The target was the zinc uptake regulation protein of Mycobacterium tuberculosis.

Target sequence: MSAAGVRSTRQRAAISTLLETLDDFRSAQELHDELRRRGENIGLTTVYRTLQSMASSGLVDTLHTDTGESVYRRCSEHHHHHLVCRSCGSTIEVGDHEVEAWAAEVATKHGFSDVSHTIEIFGTCSDCRS

Starting nanobody (VHH), numbered sequentially along the chain: EVQLVESGGGVVQPGGSLRLSCAASGFTFRRAPMYWYRQAAGIERELIATIYRRGNTYYVDSVKGRFTISRDNSENTMYLQMNSLRAEDTGLYYCARLGNFLSSKEYWGQGTLVTVSS

Backbone model:
């Protein structure tokens, strides 16, 4: 295993561990800043590319905010939708059988198969409203 | 307004202990990662400890085993228990709330002075 391959594995592990620790949606910039504070010498471009790779491999959850910024969170065990606070970023995982059933029904009515969907809900949590 | 107010600093002999407090207001404290920094004369502020929303902690090597960061979410207060203090721990100690993707603004307290003198 090359030195570059070992470093890439270490960098991926550091990012994954941080995502588990934070347990909220975070931008690549936020993750980069936190890694730097902890003494990790990982460039922003590397953080971003690693997150994109992990997202495409299903290892992290990603979504786009209302402003178009990509944010990332640890991947849960099950397919979940997210309820995200616009003010503090607090995230609740929502498993919603009704959403899944509705998507499948709509798809079947129009003759579609092999369907997938993404649904995220943004709002203001009770803590931020007070 | 976000406000952070440190307290508990003072003069102590080497080997002694101090407990610092950071009273926070103006944001959802229980969800925010919180940070302690220190600044010795002529040196940039350095991170010493972090506590995350789930209670996980991070310490720099120079304070591991001697310092303990904690939080009381019901009182919106973060603490730093400093044991086995050394002369090199002398400095101005700050608590901080750093930005997230919703707001990049950083908030710092005014600092509390810790002097370790023999």
């Amino acid at each position: 295993m090359s030195a570059a391959g070992v470093r890439s594995t270490r960098q991926r592990a550091a990012i994954s561990t941080l995502l588990e620790t934070l347990d909220d949606f975070r931008s690549a910039q936020e993750l980069h800043d936190e890694l730097r504070r902890r003494g990790e010498n990982i460039g922003l471009t590397t953080v971003y590319r690693t997150l994109q790779s992990m997202a495409s491999s299903g290892l992290v959850d990603t979504l786009h905010t209302d402003t178009g910024e990509s944010v990332y969170r640890r991947c849960s065990e099950h397919h979940h939708h997210h309820l995200v606070c616009r003010s503090c970023g607090s995230t609740i995982e929502v498993g919603d059988h009704e959403v899944e059933a509705w998507a499948a029904e709509v798809a079947t009515k129009h003759g579609f198969s092999d369907v997938s969907h993404t649904i995220e809900i943004f709002g203001t949590c009770s803590d931020c409203r007070s | 307004e976000v406000q952070l107010v440190e307290s508990g600093g003072g003069v102590v002999q080497p080997g002694g202990s101090l407990r610092l407090s950071c009273a926070a207001s103006g944001f959802t404290f229980r969800r925010a990662p919180m940070y302690w920094y220190r600044q010795a004369a002529g040196i940039e502020r350095e991170l010493i400890a972090t506590i995350y929303r789930r209670g996980n902690t991070y310490y720099v090597d120079s304070v591991k085993g001697r310092f303990t960061i904690s939080r009381d979410n019901s009182e919106n207060t973060m603490y730093l228990q400093m044991n086995s203090l050394r002369a090199e721990d002398t400095g101005l100690y700050y608590c901080a709330r750093l930005g997230n993707f919703l707001s990049s603004k950083e908030y710092w307290g005014q600092g509390t002075l810790v002097t370790v003198s023999s």

All structures and binding outcomes below are computed predictions, with no experimental measurements behind them.

## Mutant 1: A32G/Y58S

For the binder carrying A32G/Y58S, predicted association was disfavored relative to the parent, here the starting design. In CDR2, Y58 had rested against target R38 and hydrogen-bonded to its backbone, whereas A32 in CDR1 had no consistent contact. The mutant could not be placed reliably on the target. Serine probably lacked the reach of tyrosine, though glycine may also have loosened CDR1.

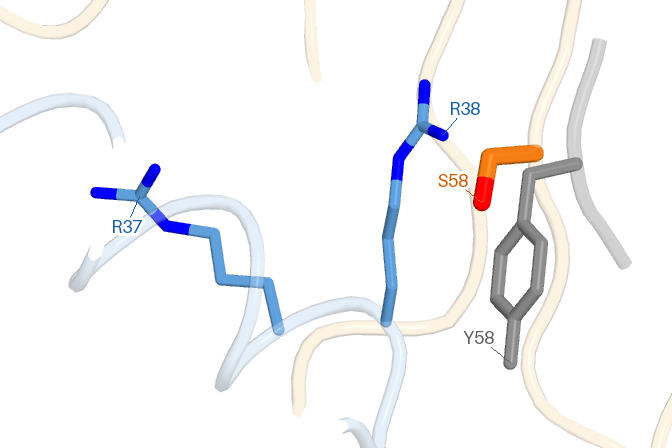
Y58S beside target R37 and R38, with the old side chain in gray, the new one in orange and target residues in blue. The close-ups each come from a single predicted structure, whose polar contacts are dashed; the text follows the consensus of the predictions, so the two can differ.

## Mutant 2: Y35Q/T50K/L98Y

The Y35Q/T50K/L98Y mutant was predicted to bind less avidly than the parent. All three positions had faced one target helix: Y35 in CDR1 hydrogen-bonded to its E34 and lay against E34 and R37, T50 in CDR2 grazed E34, and L98 in CDR3 leaned on R37. No dependable binding geometry emerged, so a disrupted fit against this helix remained an inference.

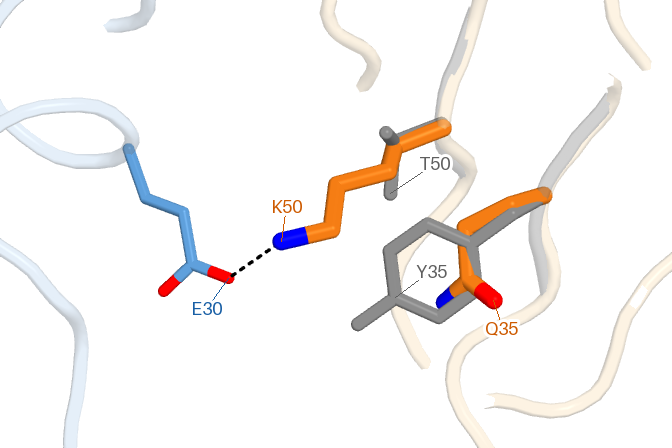
Y35Q and T50K near target E30, with the old binder laid onto the new pose.

## Mutant 3: P33E/Y58Q

As modelled, the P33E/Y58Q mutant engaged the target less strongly than the parent did. P33 in CDR1 had only brushed target L22 and R26, while Y58 had held target R38. The new complex was uncertain. Glutamine can form hydrogen bonds, but it may have been a poor substitute for a flat ring lying along an arginine.

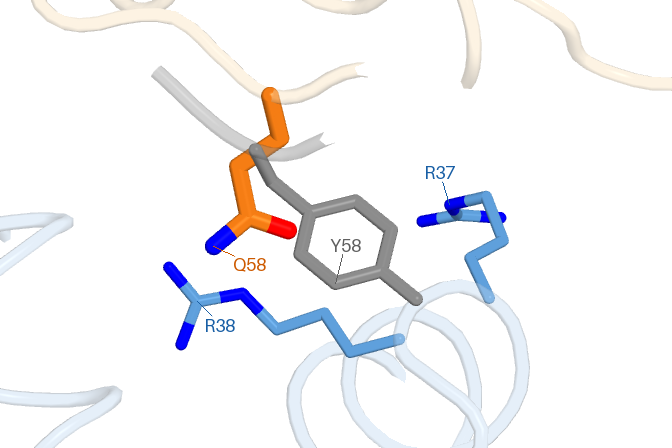
Y58Q with target R37 and R38.

## Mutant 4: L98I/L102Y

The prediction marked L98I/L102Y as probably a better binder than the parent. In CDR3, I98 preserved the contact with target R37. L102 had sat against target R86, S87 and C88, whereas Y102 met R86 and G89 and hydrogen-bonded to target D66. That added bond offered a plausible explanation, although the two changes were not separated. This mutant became the parent.

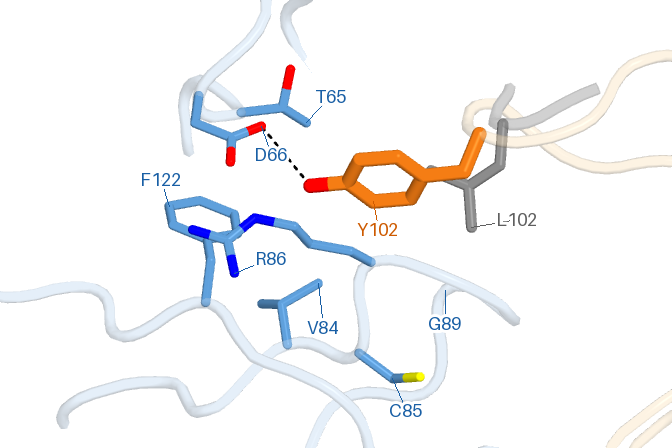
L102Y among target residues including D66, R86 and G89.

## Mutant 5: P33I/N100G

With P33I/N100G, computed association was on par with the parent. I33 made only glancing contacts, as proline had, and G100 in CDR3 gave up a hydrogen bond to the backbone of target C88. The pose shifted: binder Y35 gained a hydrogen bond to target R37, while binder R54 lost its salt bridge to target D23 and binder F101 lost its hold on target E30. Gains and losses may have cancelled, and the parent was kept.

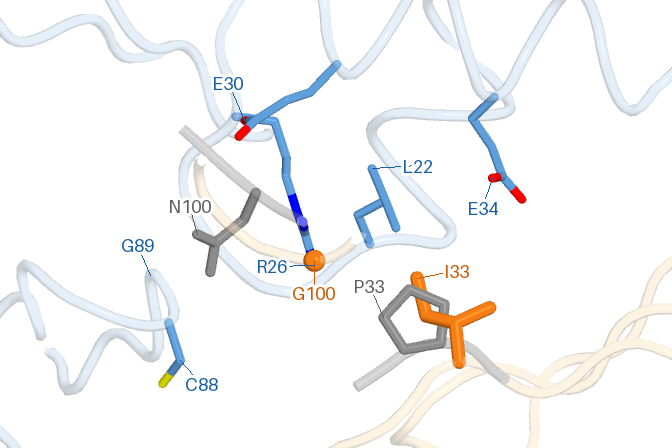
N100G and P33I with target residues including R26, E30 and C88.

## Mutant 6: R31L/Y58S

The R31L/Y58S mutant was expected to bind less avidly than the parent. R31 in CDR1 had hydrogen-bonded to target S90, which a leucine side chain cannot do, and Y58S again removed the ring beside target R38. Either loss could have mattered, and there was no trustworthy pose to inspect.

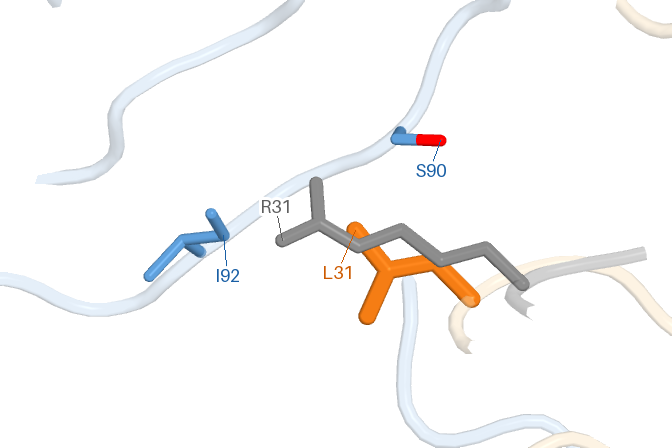
R31L near target S90 and I92.

## Mutant 7: Y58Q/N100Y

In the prediction, Y58Q/N100Y engaged the target less strongly than the parent did. Both original side chains had hydrogen-bonded to the target backbone, Y58 at R38 and N100 at C88. The mutant's placement was unresolved. Another setback involving Y58 suggested that it mattered, though added bulk at binder position 100 could have contributed.

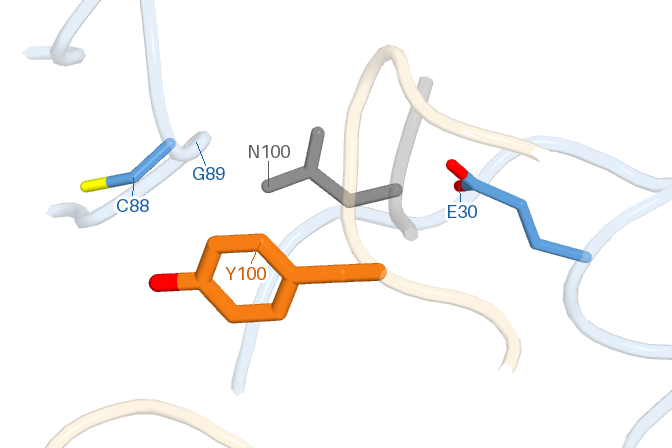
N100Y with target E30, C88 and G89.

## Mutant 8: Y35N/R54Q

Y35N/R54Q was computed to be probably a much worse binder than the parent. Y35 had bridged target E34 and R37, and R54 in CDR2 had formed a salt bridge with target D23. Asparagine is much shorter than tyrosine and glutamine carries no charge, so both patches may have suffered, but no reliable structure showed this.

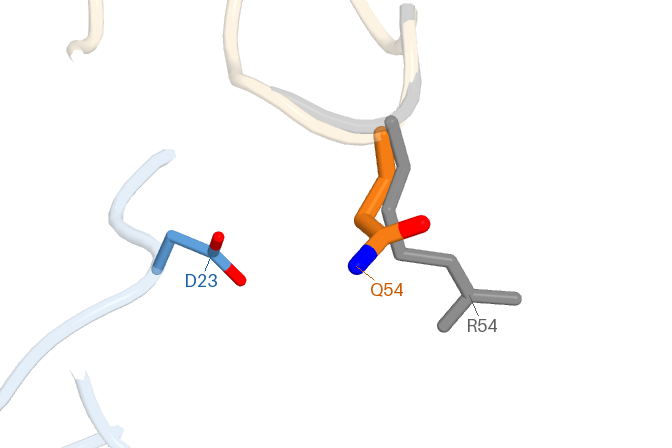
R54Q near target D23, with the old binder superimposed on the new pose.

## Mutant 9: Y35L/F101N

For the binder carrying Y35L/F101N, predicted association was strongly disfavored relative to the parent. F101 in CDR3 had nestled among target E30, T65, V71 and G89, with its backbone hydrogen-bonded to E30. The changes removed two aromatic rings and the Y35 hydroxyl, a natural partner for target E34. Lost contact surface was a plausible cause, although the new arrangement was uncertain.

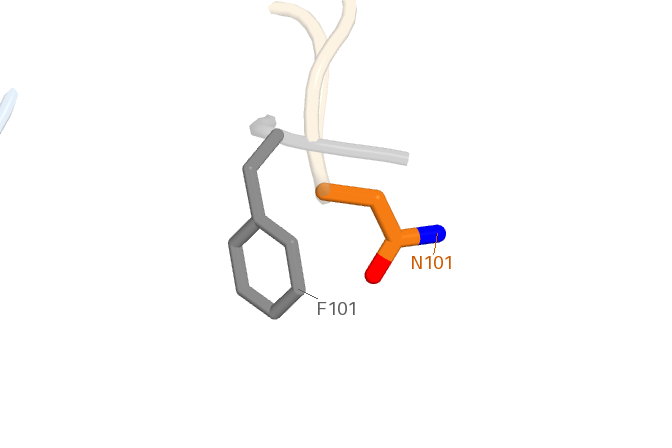
F101N with the old binder laid onto the new pose and no target residue close enough to draw.

## Mutant 10: R54N/I98L/N100G

The R54N/I98L/N100G mutant was predicted to bind more avidly than the parent. N54 traded the salt bridge with target D23 for hydrogen bonds to the backbone of target T21 and L22, a role that suits a short amide at a helix end. The restored L98 still met target R37, and G100 lost the bond to target C88, only skimming target E30 and D33. The new backbone bonds may have helped, but no change was isolated. All three were carried forward.

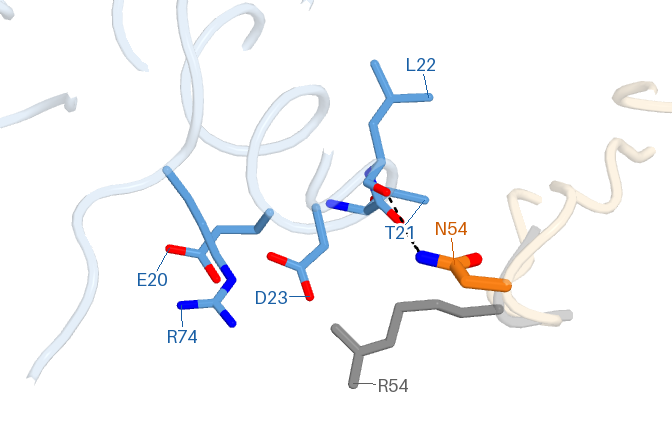
R54N beside target E20, T21, L22, D23 and R74.

## Mutant 11: N56S/Y102L

As modelled, N56S/Y102L engaged the target more strongly than the parent did. In CDR2, N56 had hydrogen-bonded to the backbone of target T21, which S56 scarcely reached, and binder N54 lost its bond there too. In the parent, Y102 had lain along target S87, C88 and G89. L102 instead settled against target T65 and E69, with a backbone hydrogen bond to target E30.

Binder F101 also gained contact with target R86, and binder R31 with target S90, so the rearrangement may have outweighed the lost bonds. This mutant became the parent.

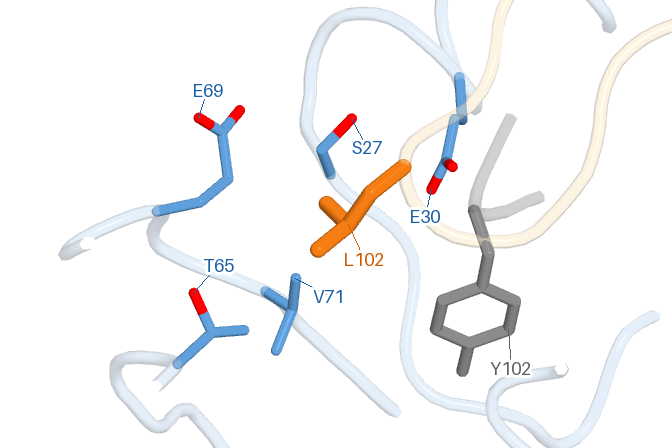
Y102L near target E30, T65 and E69, with the old binder laid onto the new pose.

## Mutant 12: R31L/L98P

The prediction marked R31L/L98P as probably a far worse binder than the parent. L31 touched target C88 and S90 but lacked the salt bridge that R31 had made with target D127. P98 retained little of leucine's contact with target R37. Binder F101 and L102 also lost contact with target R86 and E69, respectively, suggesting that proline may have distorted CDR3.

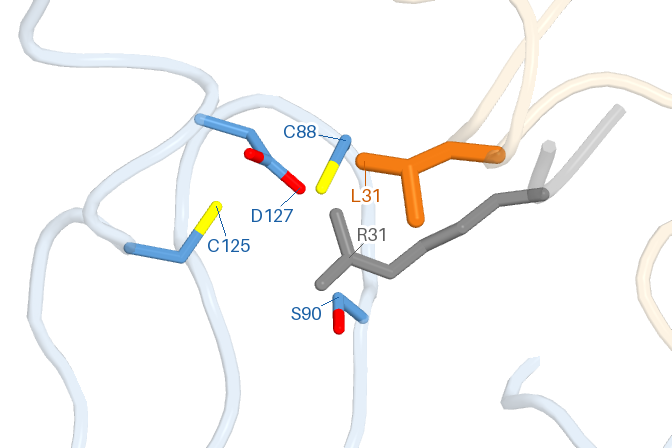
R31L with target C88, S90, C125 and D127.

## Mutant 13: Y52I/N54R/L98P

With Y52I/N54R/L98P, computed association was strongly disfavored relative to the parent. Y52 in CDR2 had fitted among target T21, L22, E34 and R38, hydrogen-bonding to the last two, whereas N54 had made only faint contacts. Isoleucine could not supply those bonds, and proline again replaced the leucine beside target R37. Either could explain the decline, and the mutant had no convincing pose.

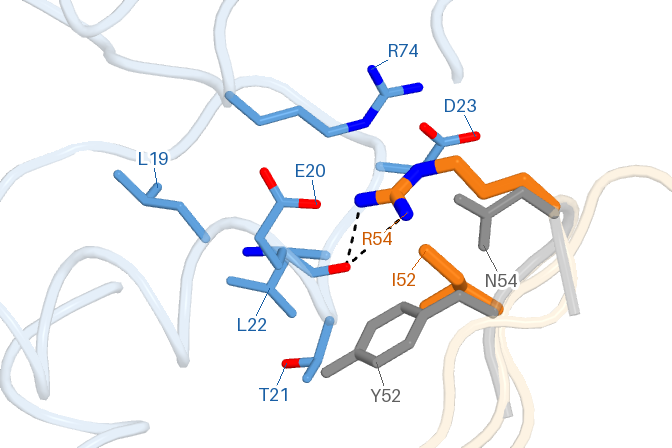
Y52I and N54R near target L19 through D23 and R74, with the old binder overlaid on the new pose.

## Mutant 14: Y58S/L98I

The Y58S/L98I mutant was expected to bind less avidly than the parent. S58 made no lasting contact where tyrosine had held target R38, and I98 only grazed target R37. New contacts from binder R53 to target L22 and D23 apparently did not compensate. Because L98I had appeared in an earlier improvement, Y58S was the likelier cause.

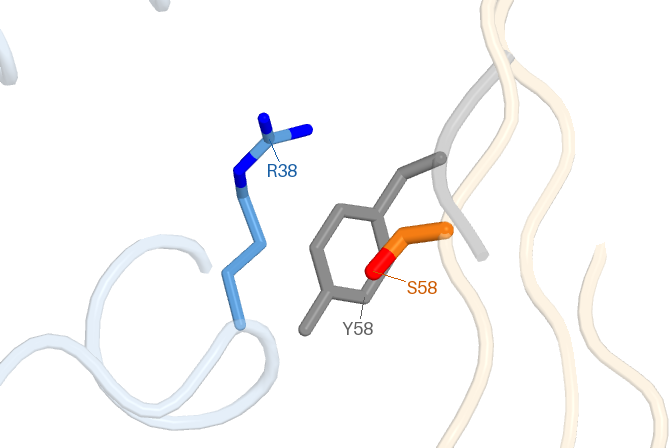
Y58S beside target R38.

## Mutant 15: R30K/Y52I

In the prediction, R30K/Y52I engaged the target far less strongly than the parent did. R30 in CDR1 had formed a salt bridge with target D127, and lysine at least preserved the charge. Y52I removed both the ring and the hydroxyl facing target E34 and R38. That made it the stronger suspect, although the complex could not be modelled with confidence.

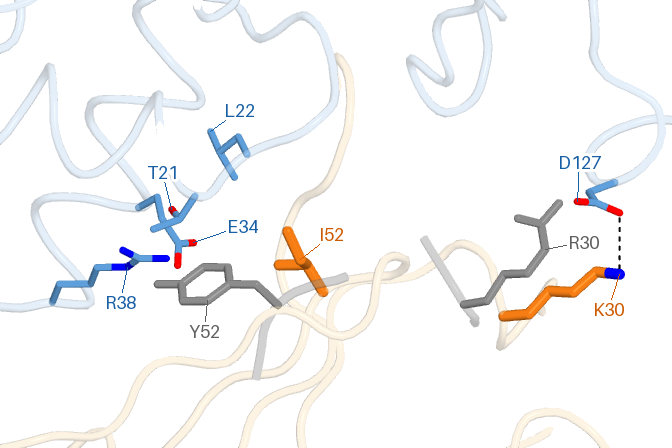
Y52I and R30K with target T21, L22, E34, R38 and D127.

## Mutant 16: Y35R/L98W

Y35R/L98W was computed to be probably a worse binder than the parent. R35 replaced tyrosine's hydrogen bond to target E34 with a salt bridge, but brought positive charge close to target R37. W98 lay against target L22, R26 and E34 instead of R37, and binder L102 lost contact with target T65 and E69. Repulsion and a rearranged CDR3 may have outweighed the gains, which included a salt bridge from binder E106 to target R37.

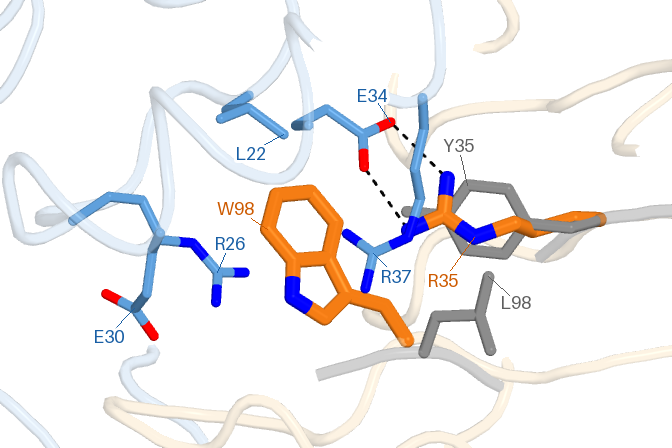
Y35R and L98W with target L22, R26, E30, E34 and R37.

## Mutant 17: Y58S/G100N

For the binder carrying Y58S/G100N, predicted association was strongly disfavored relative to the parent. The tyrosine against target R38 was again removed, while G100 had merely brushed target E30. No reliable pose emerged, and the contacts did not explain why this decline was steeper than the others involving Y58S.

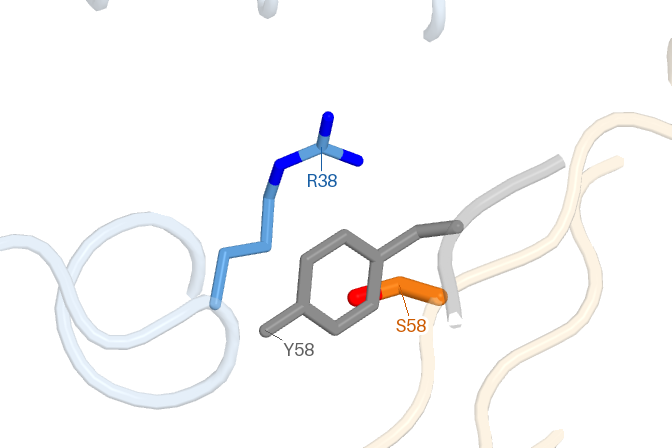
Y58S near target R38.

## Mutant 18: N54F/F101Y

The N54F/F101Y mutant was predicted to bind less avidly than the parent. F54 gained contact with target D24, but binder R53 lost its salt bridge to that residue. Y101 stayed against target C88 and G89 while losing phenylalanine's contacts with target F25 and R86. A nonpolar ring beside an aspartate, or an extra hydroxyl in a snug site, may have been unfavorable.

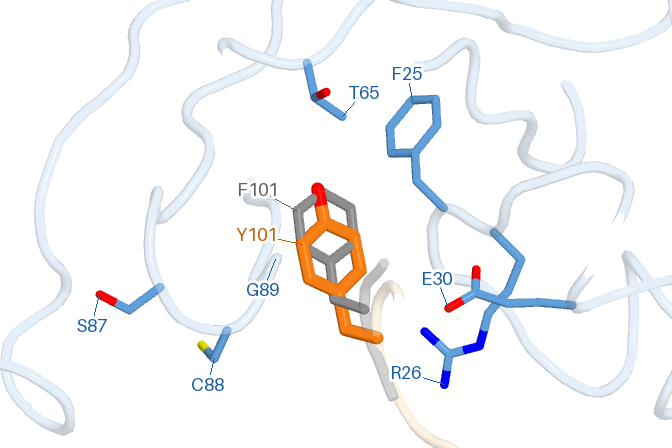
F101Y among target residues including F25, C88 and G89.

## What the predictions favor

The best design overall was mutant 11, which differed from the start by R54N/N56S/N100G. It was predicted to bind far better than the starting nanobody, with moderate confidence in the modelled interface.

Final sequence: EVQLVESGGGVVQPGGSLRLSCAASGFTFRRAPMYWYRQAAGIERELIATIYRNGSTYYVDSVKGRFTISRDNSENTMYLQMNSLRAEDTGLYYCARLGGFLSSKEYWGQGTLVTVSS

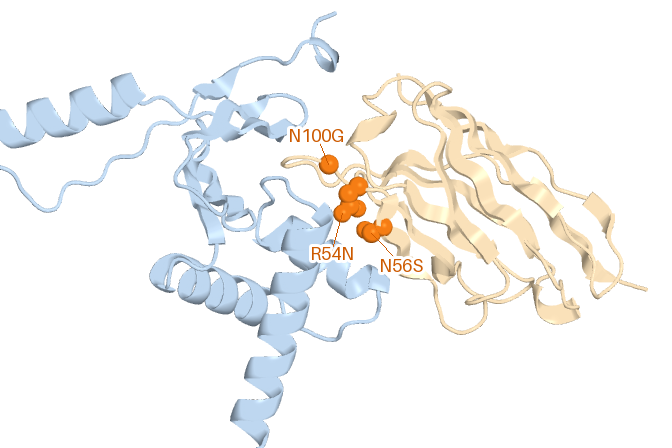
The final complex, with the target in pale blue, the binder in pale orange and the side chains changed by R54N/N56S/N100G as orange spheres.

Every mutant combined changes, so preferences at single positions are inferences. The predictions chiefly favor tyrosines at binder positions 35, 52 and 58, facing the target helix that carries E34, R37 and R38. Their rings lie along these long charged side chains while their hydroxyls supply hydrogen bonds. Binder L98 and framework L47 add aliphatic contact with target R37.

Around this core, the favored design pairs binder R30 and R31 with target D127, and binder R53 with target D24. It has hydrophobic side chains in CDR3, with F101 against target F25, R86, C88 and G89, and L102 against target T65 and E69, although tyrosine at 102 also featured in an improvement. Small polar residues at binder positions 54 and 56 and glycine at 100 make little direct contact, and may help by letting their neighbors settle.

The predictions argue against replacing any of the three tyrosines, even with a residue that offers a salt bridge. They also discourage leucine at binder position 31, proline or large aromatics at 98, and more polar replacements for F101.